# Designing a minibinder against shikimate kinase

The target is shikimate kinase from Bacillus subtilis.

Target sequence: MNAKRAIPVRERNIVLIGFMGVGKTTIGQLVAKKLYRDFIDIDQQIEKDFNMSIPEIFEKKGEDFFRKTEKEYILDICHHKRFKIVSLGGGSFKQEEIRNCCLENCLVLHLDLSWENWKQRADLLIESRPVLHNRSMDEMEQLFNERKVIYDKHNSKVATDNLSPEEVADYIVETLKIGWDLYQPM

Starting binder sequence: MTEEERKEYERLYERLESKIEKYNMSRDEALGEVKYMYETEGLTVSQLFFLVDRVLEYFRKKNQ

Structure prediction before any mutation:
């Protein structure tokens, strides 16, 4: 990063990572409201811009196209935007270039949920979202564990077990405000 | 993040947690130590926010 172009810490984007169903969108929207910042969900933004669901994009344009688009959107935000609260799609952080850019240019927070608590939510989500019931619980646990390894390696972890979305958002805002107060640019 | 960078985060928190427990620090005293570490050891911004998060989590769990 060029020192002339370093984004002031208070202005850096806040990037939320974590497994699906952890509440990234709900929590991110609450954090954004409390901080008076815009919220961006990368997957939703791509779907909006292409007027297609993610599965449709995979089918019609291919997975490689989606992954390239995903990277372009995230890198653009990291380099050219400020003050955003950003939720990344579930597979994004596996891409090293995305991970490095976010860790260097943003404040990254991992929203963590135990498998036991996720499983309780998944039962409710599966009931209300038929698209999810085509996966076995063993397949979901395997995916959860694979992603947890990636998330656990890198970031400030915000435990969400037994907390409401509002409580998690309040904790995040408190952490950020204390960190901003302790940081003193010269 | 490299494996060496990740281990540095762990070492930083292990030292801080040790002091918190040894001296029975309050949350504010622990945050003061984080600030001291930031100012004297050249911590990155990411390391600063990581340690703030770890202190808040430590005291949140202690109150459960």
């Amino acid at each position: 990063m060029n020192a002339k172009r370093a984004i002031p810490v208070r202005e850096r984007n806040i990037v939320l990572i974590g497994f699906m169903g952890v509440g990234k969108t709900t929590i991110g929207q609450l954090v954004a409201k409390k901080l008076y910042r815009d919220f961006i969900d990368i997957d939703q933004q791509i779907e909006k811009d292409f007027n297609m669901s993610i599965p449709e994009i995979f089918e019609k344009k291919g997975e490689d196209f989606f992954r390239k688009t995903e990277k372009e959107y995230i890198l653009d935000i990291c380099h050219h935007k400020r003050f955003k609260i950003v939720s990344l799609g579930g597979g994004s952080f596996k891409q090293e270039e995305i991970r490095n850019c976010c860790l260097e240019n943003c404040l990254v927070l991992h929203l963590d949920l135990s498998w036991e608590n996720w499983k309780q939510r998944a039962d409710l989500l599966i009931e209300s979202r038929p698209v999810l019931h085509n996966r076995s619980m063993d397949e979901m646990e395997q995916l959860f564990n694979e992603r947890k390894v990636i998330y656990d390696k890198h970031n400030s972890k915000v435990a969400t077990d037994n907390l409401s979305p509002e409580e998690v958002a309040d904790y995040i805002v408190e952490t950020l405000k204390i960190g901003w107060d302790l940081y003193q640019p010269m | 993040m490299t494996e060496e960078e990740r281990k540095e985060y762990e070492r930083l928190y292990e030292r801080l947690e040790s002091k918190i427990e040894k001296y029975n620090m309050s949350r504010d005293e622990a945050l003061g130590e984080v600030k001291y570490m930031y100012e004297t050891e050249g911590l990155t911004v990411s390391q600063l926010f990581f340690l703030v998060d770890r202190v808040l989590e430590y005291f949140r769990k202690k109150n459960q």

All structures here are predicted, and every outcome is computed from them rather than measured.

## Round 1

What does leucine in place of Phe49, in the binder's third helix, do to the starting design?

It is predicted to be very harmful, so the starting design remains the reference, the best design so far. Phe49 nestles among the target's Val9, Leu107, Leu176, Gly179 and Trp180, whereas with leucine the binder cannot be placed reliably. This hydrophobic pocket probably needs the size and flat shape of an aromatic ring.

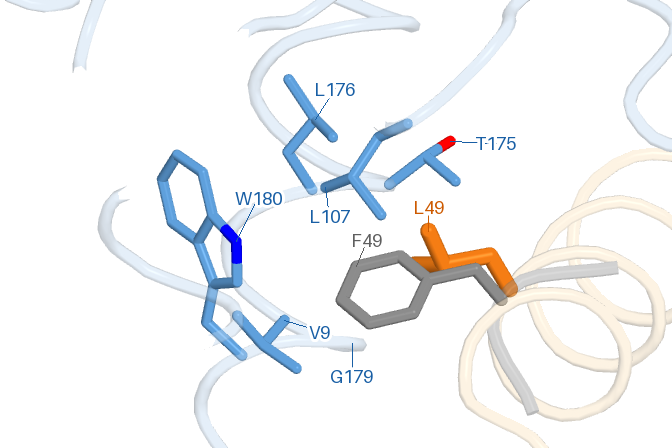
Leucine (orange) in place of Phe49 (gray), with target residues in blue, including Val9, Leu107, Leu176 and Trp180. In every panel, a dashed line is a polar contact in that particular model; a bond that most other predictions lack is treated as absent in the text.

## Round 2

How does the binder fare with valine in place of Arg27 in helix 2 and isoleucine in place of Leu56 in helix 3?

The pair is predicted to be very harmful. In the reference, Arg27 forms a salt bridge with the target's Glu174, and Leu56 lies against its Tyr171, Glu174, Thr175 and Ile178. The mutant has no dependable binding arrangement. Valine cannot keep the salt bridge, and isoleucine's branching may fit poorly, but their effects cannot be separated.

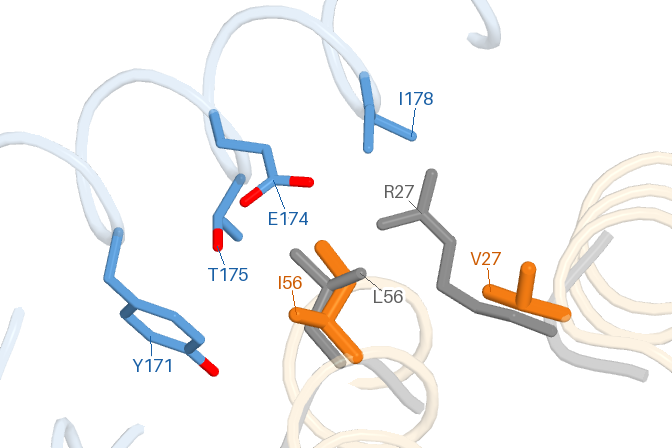
Valine in place of Arg27 and isoleucine in place of Leu56, with target Tyr171, Glu174, Thr175 and Ile178.

## Round 3

What follows from phenylalanine in place of Lys35, in the binder's second helix?

This mutation is predicted to be harmful. Lysine rests against the target's Leu182, and phenylalanine keeps that contact while also reaching Gln184. The contacts do not explain the setback.

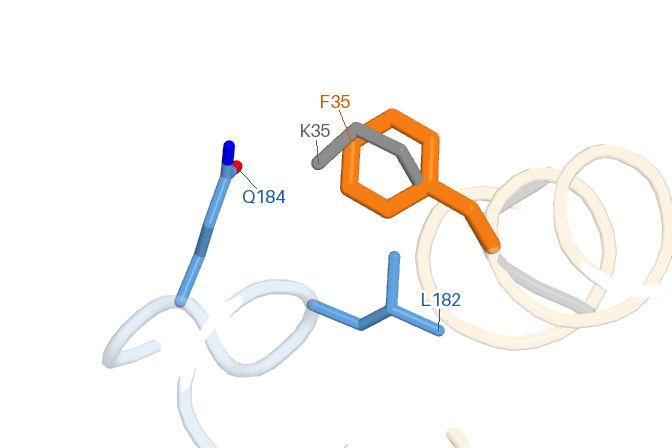
Phenylalanine in place of Lys35, with target Leu182 and Gln184.

## Round 4

What happens with threonine in place of Asp53 and glutamate in place of Arg60, both in the binder's third helix?

Together they are predicted to be harmful. Asp53 hydrogen-bonds to the target's Tyr171 through both backbone and side chain, while Arg60 grazes its Ala159 and Leu163. After the mutations, the binder's placement is uncertain. This round alone cannot distinguish losing the aspartate from reversing the charge at position 60.

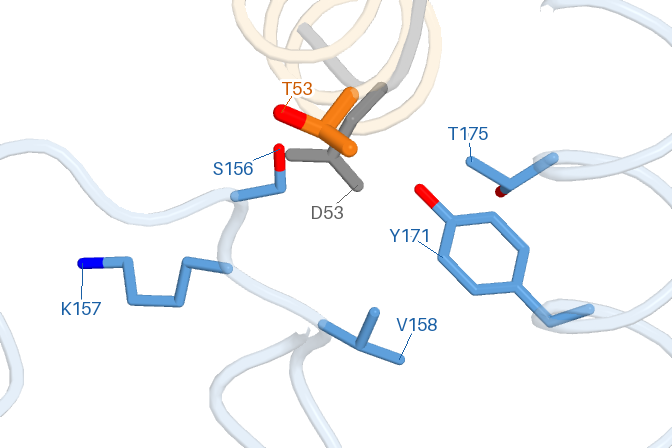
Threonine in place of Asp53, with target residues including Ser156, Lys157 and Tyr171.

## Round 5

How does the binder respond to glutamate in place of Arg6 in helix 1 and isoleucine in place of Phe49 in helix 3?

The combination is predicted to be very harmful. Arg6 has no lasting target contact, Phe49 fills the pocket around the target's Leu107 and Trp180, and the mutant yields no trustworthy complex. Given round 1, losing the ring is the likelier cause, though the glutamate may contribute.

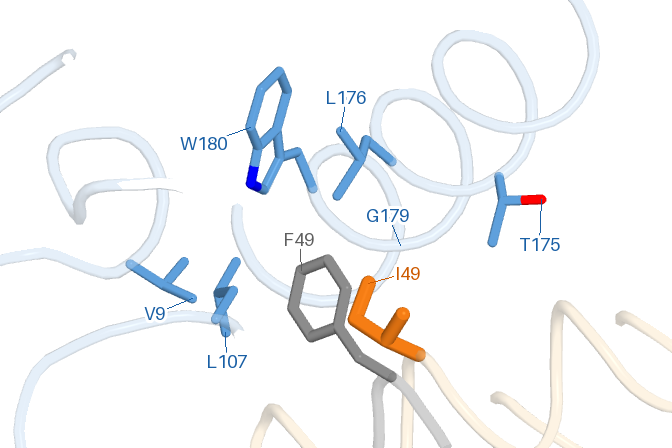
Isoleucine in place of Phe49, with target residues including Val9, Leu107, Leu176 and Trp180.

## Round 6

What is the effect of tyrosine in place of Arg54, in the binder's third helix?

The predicted effect is harmful. Arginine hydrogen-bonds to the backbone of the target's Lys157, while tyrosine finds no consistent partner. A long, flexible donor can probably reach that backbone where a rigid ring cannot.

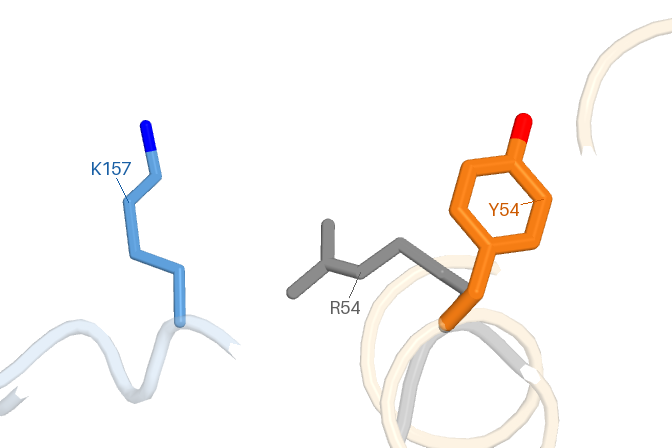
Tyrosine in place of Arg54, with target Lys157.

## Round 7

What comes of glutamine in place of Arg6, in the binder's first helix?

It is predicted to be harmless but no improvement, so the reference stands. Arginine makes no persistent contact, and glutamine only brushes the target's Asp152 and Lys153, which suggests a peripheral position.

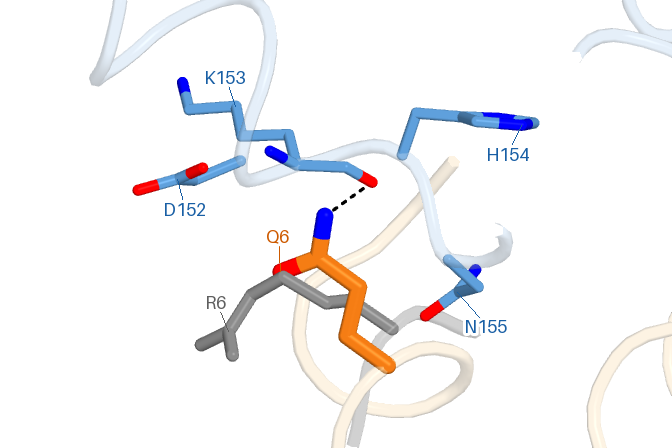
Glutamine in place of Arg6, with target Asp152, Lys153, His154 and Asn155.

## Round 8

How does threonine in place of Asp53, in the binder's third helix, fare alone?

It is predicted to be helpful, and this design becomes the reference. The side-chain hydrogen bond to the target's Tyr171 goes, but the backbone bond stays and threonine settles against the target's Ser156. The binder's Glu57 also gains a backbone hydrogen bond to Tyr171.

A compact, uncharged side chain with a methyl group seems to suit this spot. The result also points to glutamate at position 60 as the problem in round 4.

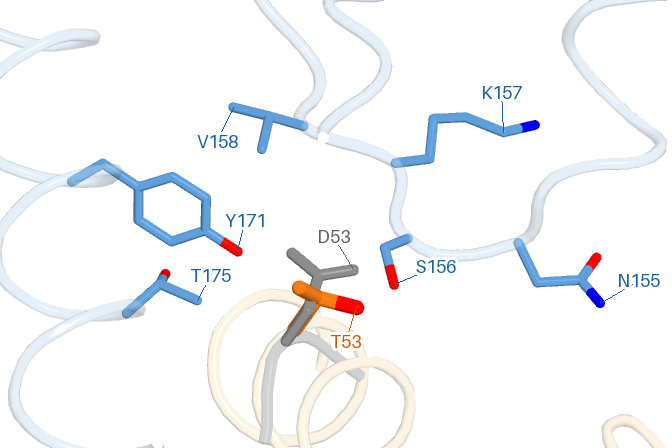
Threonine in place of Asp53, with target residues including Ser156, Val158 and Tyr171.

## Round 9

What does isoleucine in place of Met1, in the loop at the binder's N-terminus, do?

The swap is predicted to be harmless, with no real gain, and is not kept. Methionine skims the target's Lys153 and Asn155, while isoleucine sits more firmly against Lys153. That contact apparently counts for little.

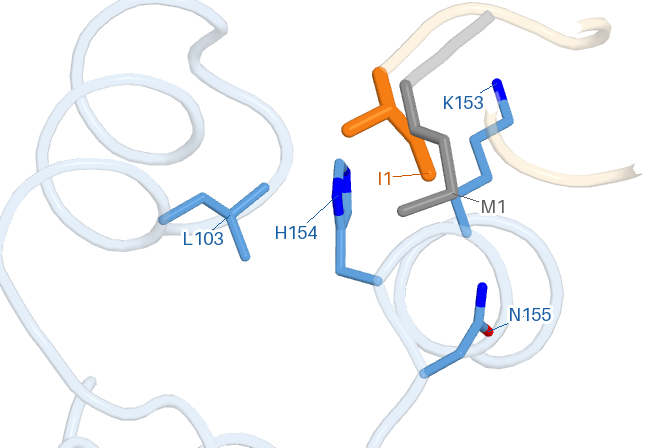
Isoleucine in place of Met1, with target Leu103, Lys153, His154 and Asn155.

## Round 10

What happens with asparagine in place of Thr53, in the binder's third helix?

Asparagine is predicted to be harmful. It keeps the backbone hydrogen bond to the target's Tyr171, adds a side-chain bond and packing there, and bonds to the backbone of the target's Lys157. The binder's Met1 also closes against the target's Lys153. However, threonine's contact with Ser156 disappears. That fit may matter more than extra hydrogen bonds, which must repay the cost of stripping water from polar groups.

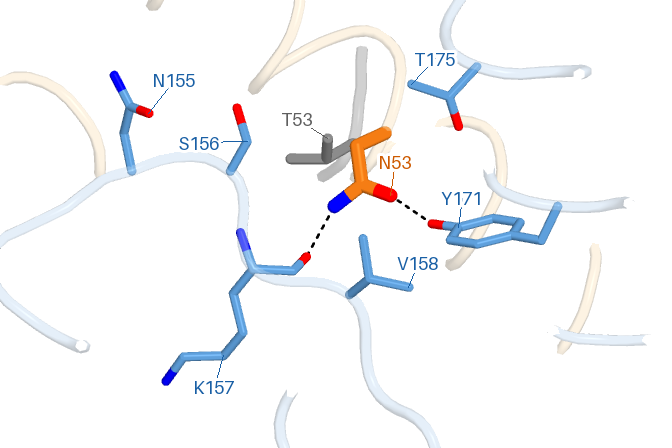
Asparagine in place of Thr53, with target residues including Ser156, Lys157 and Tyr171.

## Round 11

How does the binder fare with histidine in place of Tyr9 in helix 1 and glycine in place of Leu56 in helix 3?

These mutations are predicted to be harmful together. Histidine preserves tyrosine's contact with the target's Asn155. Leu56 lies against the target's Tyr171, Thr175 and Ile178, but glycine retains only a faint touch on Tyr171. Lost hydrophobic packing and glycine's tendency to loosen helices are plausible causes, although neither mutation is tested alone.

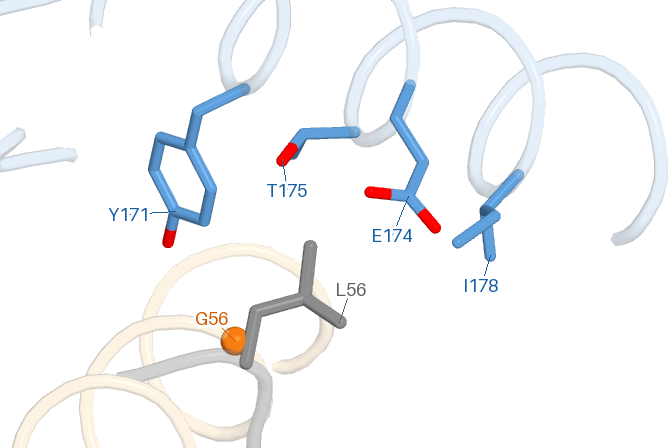
Glycine in place of Leu56, with target Tyr171, Glu174, Thr175 and Ile178.

## Round 12

What follows from tyrosine in place of Phe50 and histidine in place of Arg54, both in the binder's third helix?

The outcome is predicted to be harmful. Either ring at position 50 rests on the target's Asn155. In the current reference Arg54 only grazes that same residue, as does histidine. With the contacts unchanged, the cause is unclear.

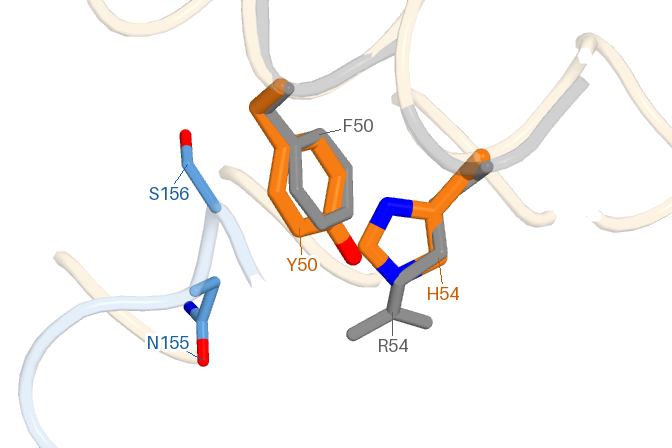
Tyrosine in place of Phe50 and histidine in place of Arg54, with target Asn155 and Ser156.

## Round 13

How does the binder respond to alanine in place of Leu31 in helix 2 and lysine in place of Arg60 in helix 3?

This pairing is predicted to be very harmful. Leu31 leans on the target's Ile178, and Arg60 lightly meets its Ala159, Leu163 and Tyr171. The mutant cannot be positioned with confidence. Alanine may be too short to cover Ile178, but lysine, despite keeping the charge, may also be a poor substitute for arginine.

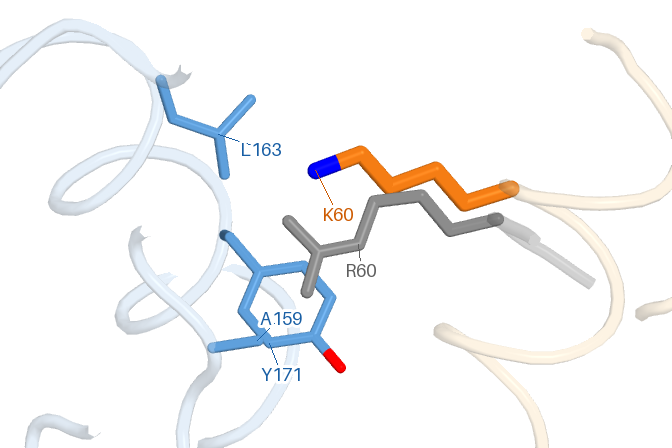
Lysine in place of Arg60, with target Ala159, Leu163 and Tyr171.

## Round 14

What comes of valine in place of Leu48 and serine in place of Thr53, both in the binder's third helix?

Shrinking both side chains is predicted to be harmful. Leu48 spans the target's Leu182 and Tyr183, while valine reaches only Tyr183. Serine keeps the backbone hydrogen bond to the target's Tyr171 but loses threonine's contact with Ser156. Either loss of packing could be responsible.

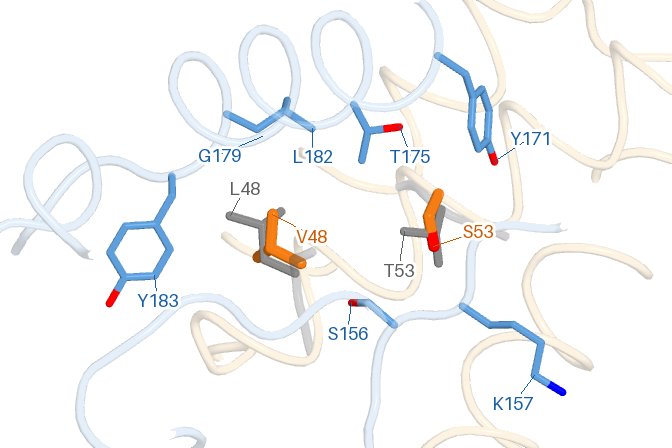
Valine in place of Leu48 and serine in place of Thr53, with target residues including Ser156, Tyr171, Leu182 and Tyr183.

## Round 15

What happens to the binder with histidine in place of Tyr38 in helix 2 and leucine in place of Phe50 in helix 3?

The pair is predicted to be very helpful, and both mutations join the reference. Histidine keeps tyrosine's contact with the target's Tyr183 and adds a hydrogen bond to that residue's backbone. Leucine lies against the target's Asn155 and Ser156, where phenylalanine meets only Asn155.

Elsewhere, the binder's Ser46 and Thr53 gain hydrogen bonds to Asn155 and Ser156 respectively, and its Leu48 reaches the target's Gly179. The smaller side chains may let helix 3 seat more closely, but neither can be credited alone.

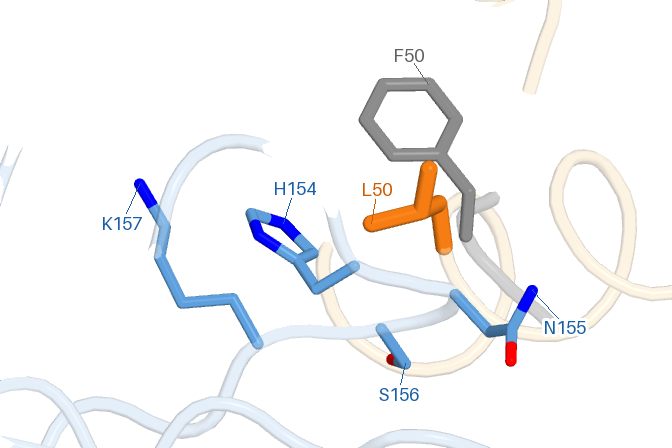
Leucine in place of Phe50, with target His154, Asn155, Ser156 and Lys157.

## Round 16

What is the effect of lysine in place of Ser46, in the binder's third helix?

Lysine is predicted to be harmful. Serine sits against the target's Asn155 and hydrogen-bonds to it, whereas lysine bonds to the backbone of the target's Leu103 instead. The binder's Val45 gains contact with target Arg12, but its Val52 loses target Thr175. The longer side chain may nudge the helix out of position.

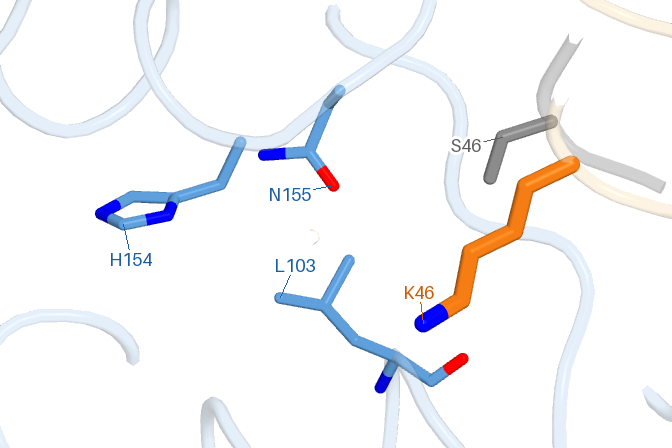
Lysine in place of Ser46, with target Leu103, His154 and Asn155.

## What this target wants from a binder

The best design comes from round 15 and is predicted to be far better than the start, with a confidently modelled interface. It carries histidine in place of Tyr38, leucine in place of Phe50 and threonine in place of Asp53.

Final binder sequence: MTEEERKEYERLYERLESKIEKYNMSRDEALGEVKYMHETEGLTVSQLFLLVTRVLEYFRKKNQ

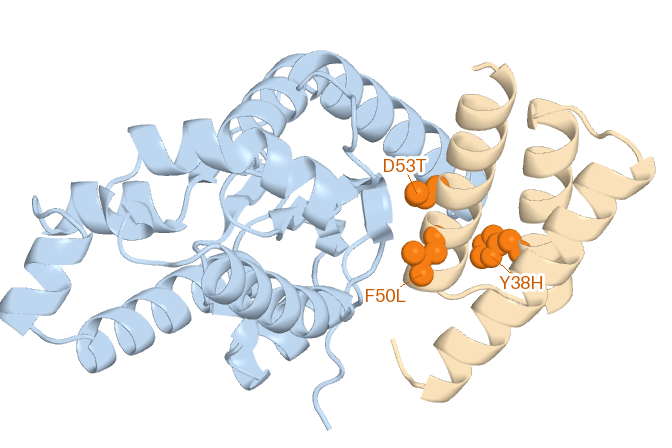
The final complex, with the target pale blue, the binder pale orange and side chains that differ from the start as orange spheres.

The predictions favor a hydrophobic face built around the binder's aromatic Phe49, seated among the target's Val9, Leu107, Leu176, Gly179 and Trp180. The binder's Leu31, Val45, Leu48, Val52 and Leu56 extend that face along the target helix bearing Thr175, Ile178, Leu182 and Tyr183.

Around this core, they favor compact binder residues: serine at 46 to bond with the target's Asn155, threonine at 53 for its Ser156, and, as a pair, histidine at 38 for its Tyr183 backbone and leucine at 50 against Asn155 and Ser156. The best design also retains Arg27 opposite the target's Glu174 and Lys35 against its Leu182.

They disfavor aliphatic replacements for the binder's Phe49, phenylalanine at 35, lysine at 46, asparagine at 53, tyrosine at 54 and glutamate at 60. Shortening the leucines at 31, 48 or 56 also looks risky, though that evidence comes only from paired mutations. Added contacts alone do not guarantee better predicted binding, especially when an existing close fit is lost.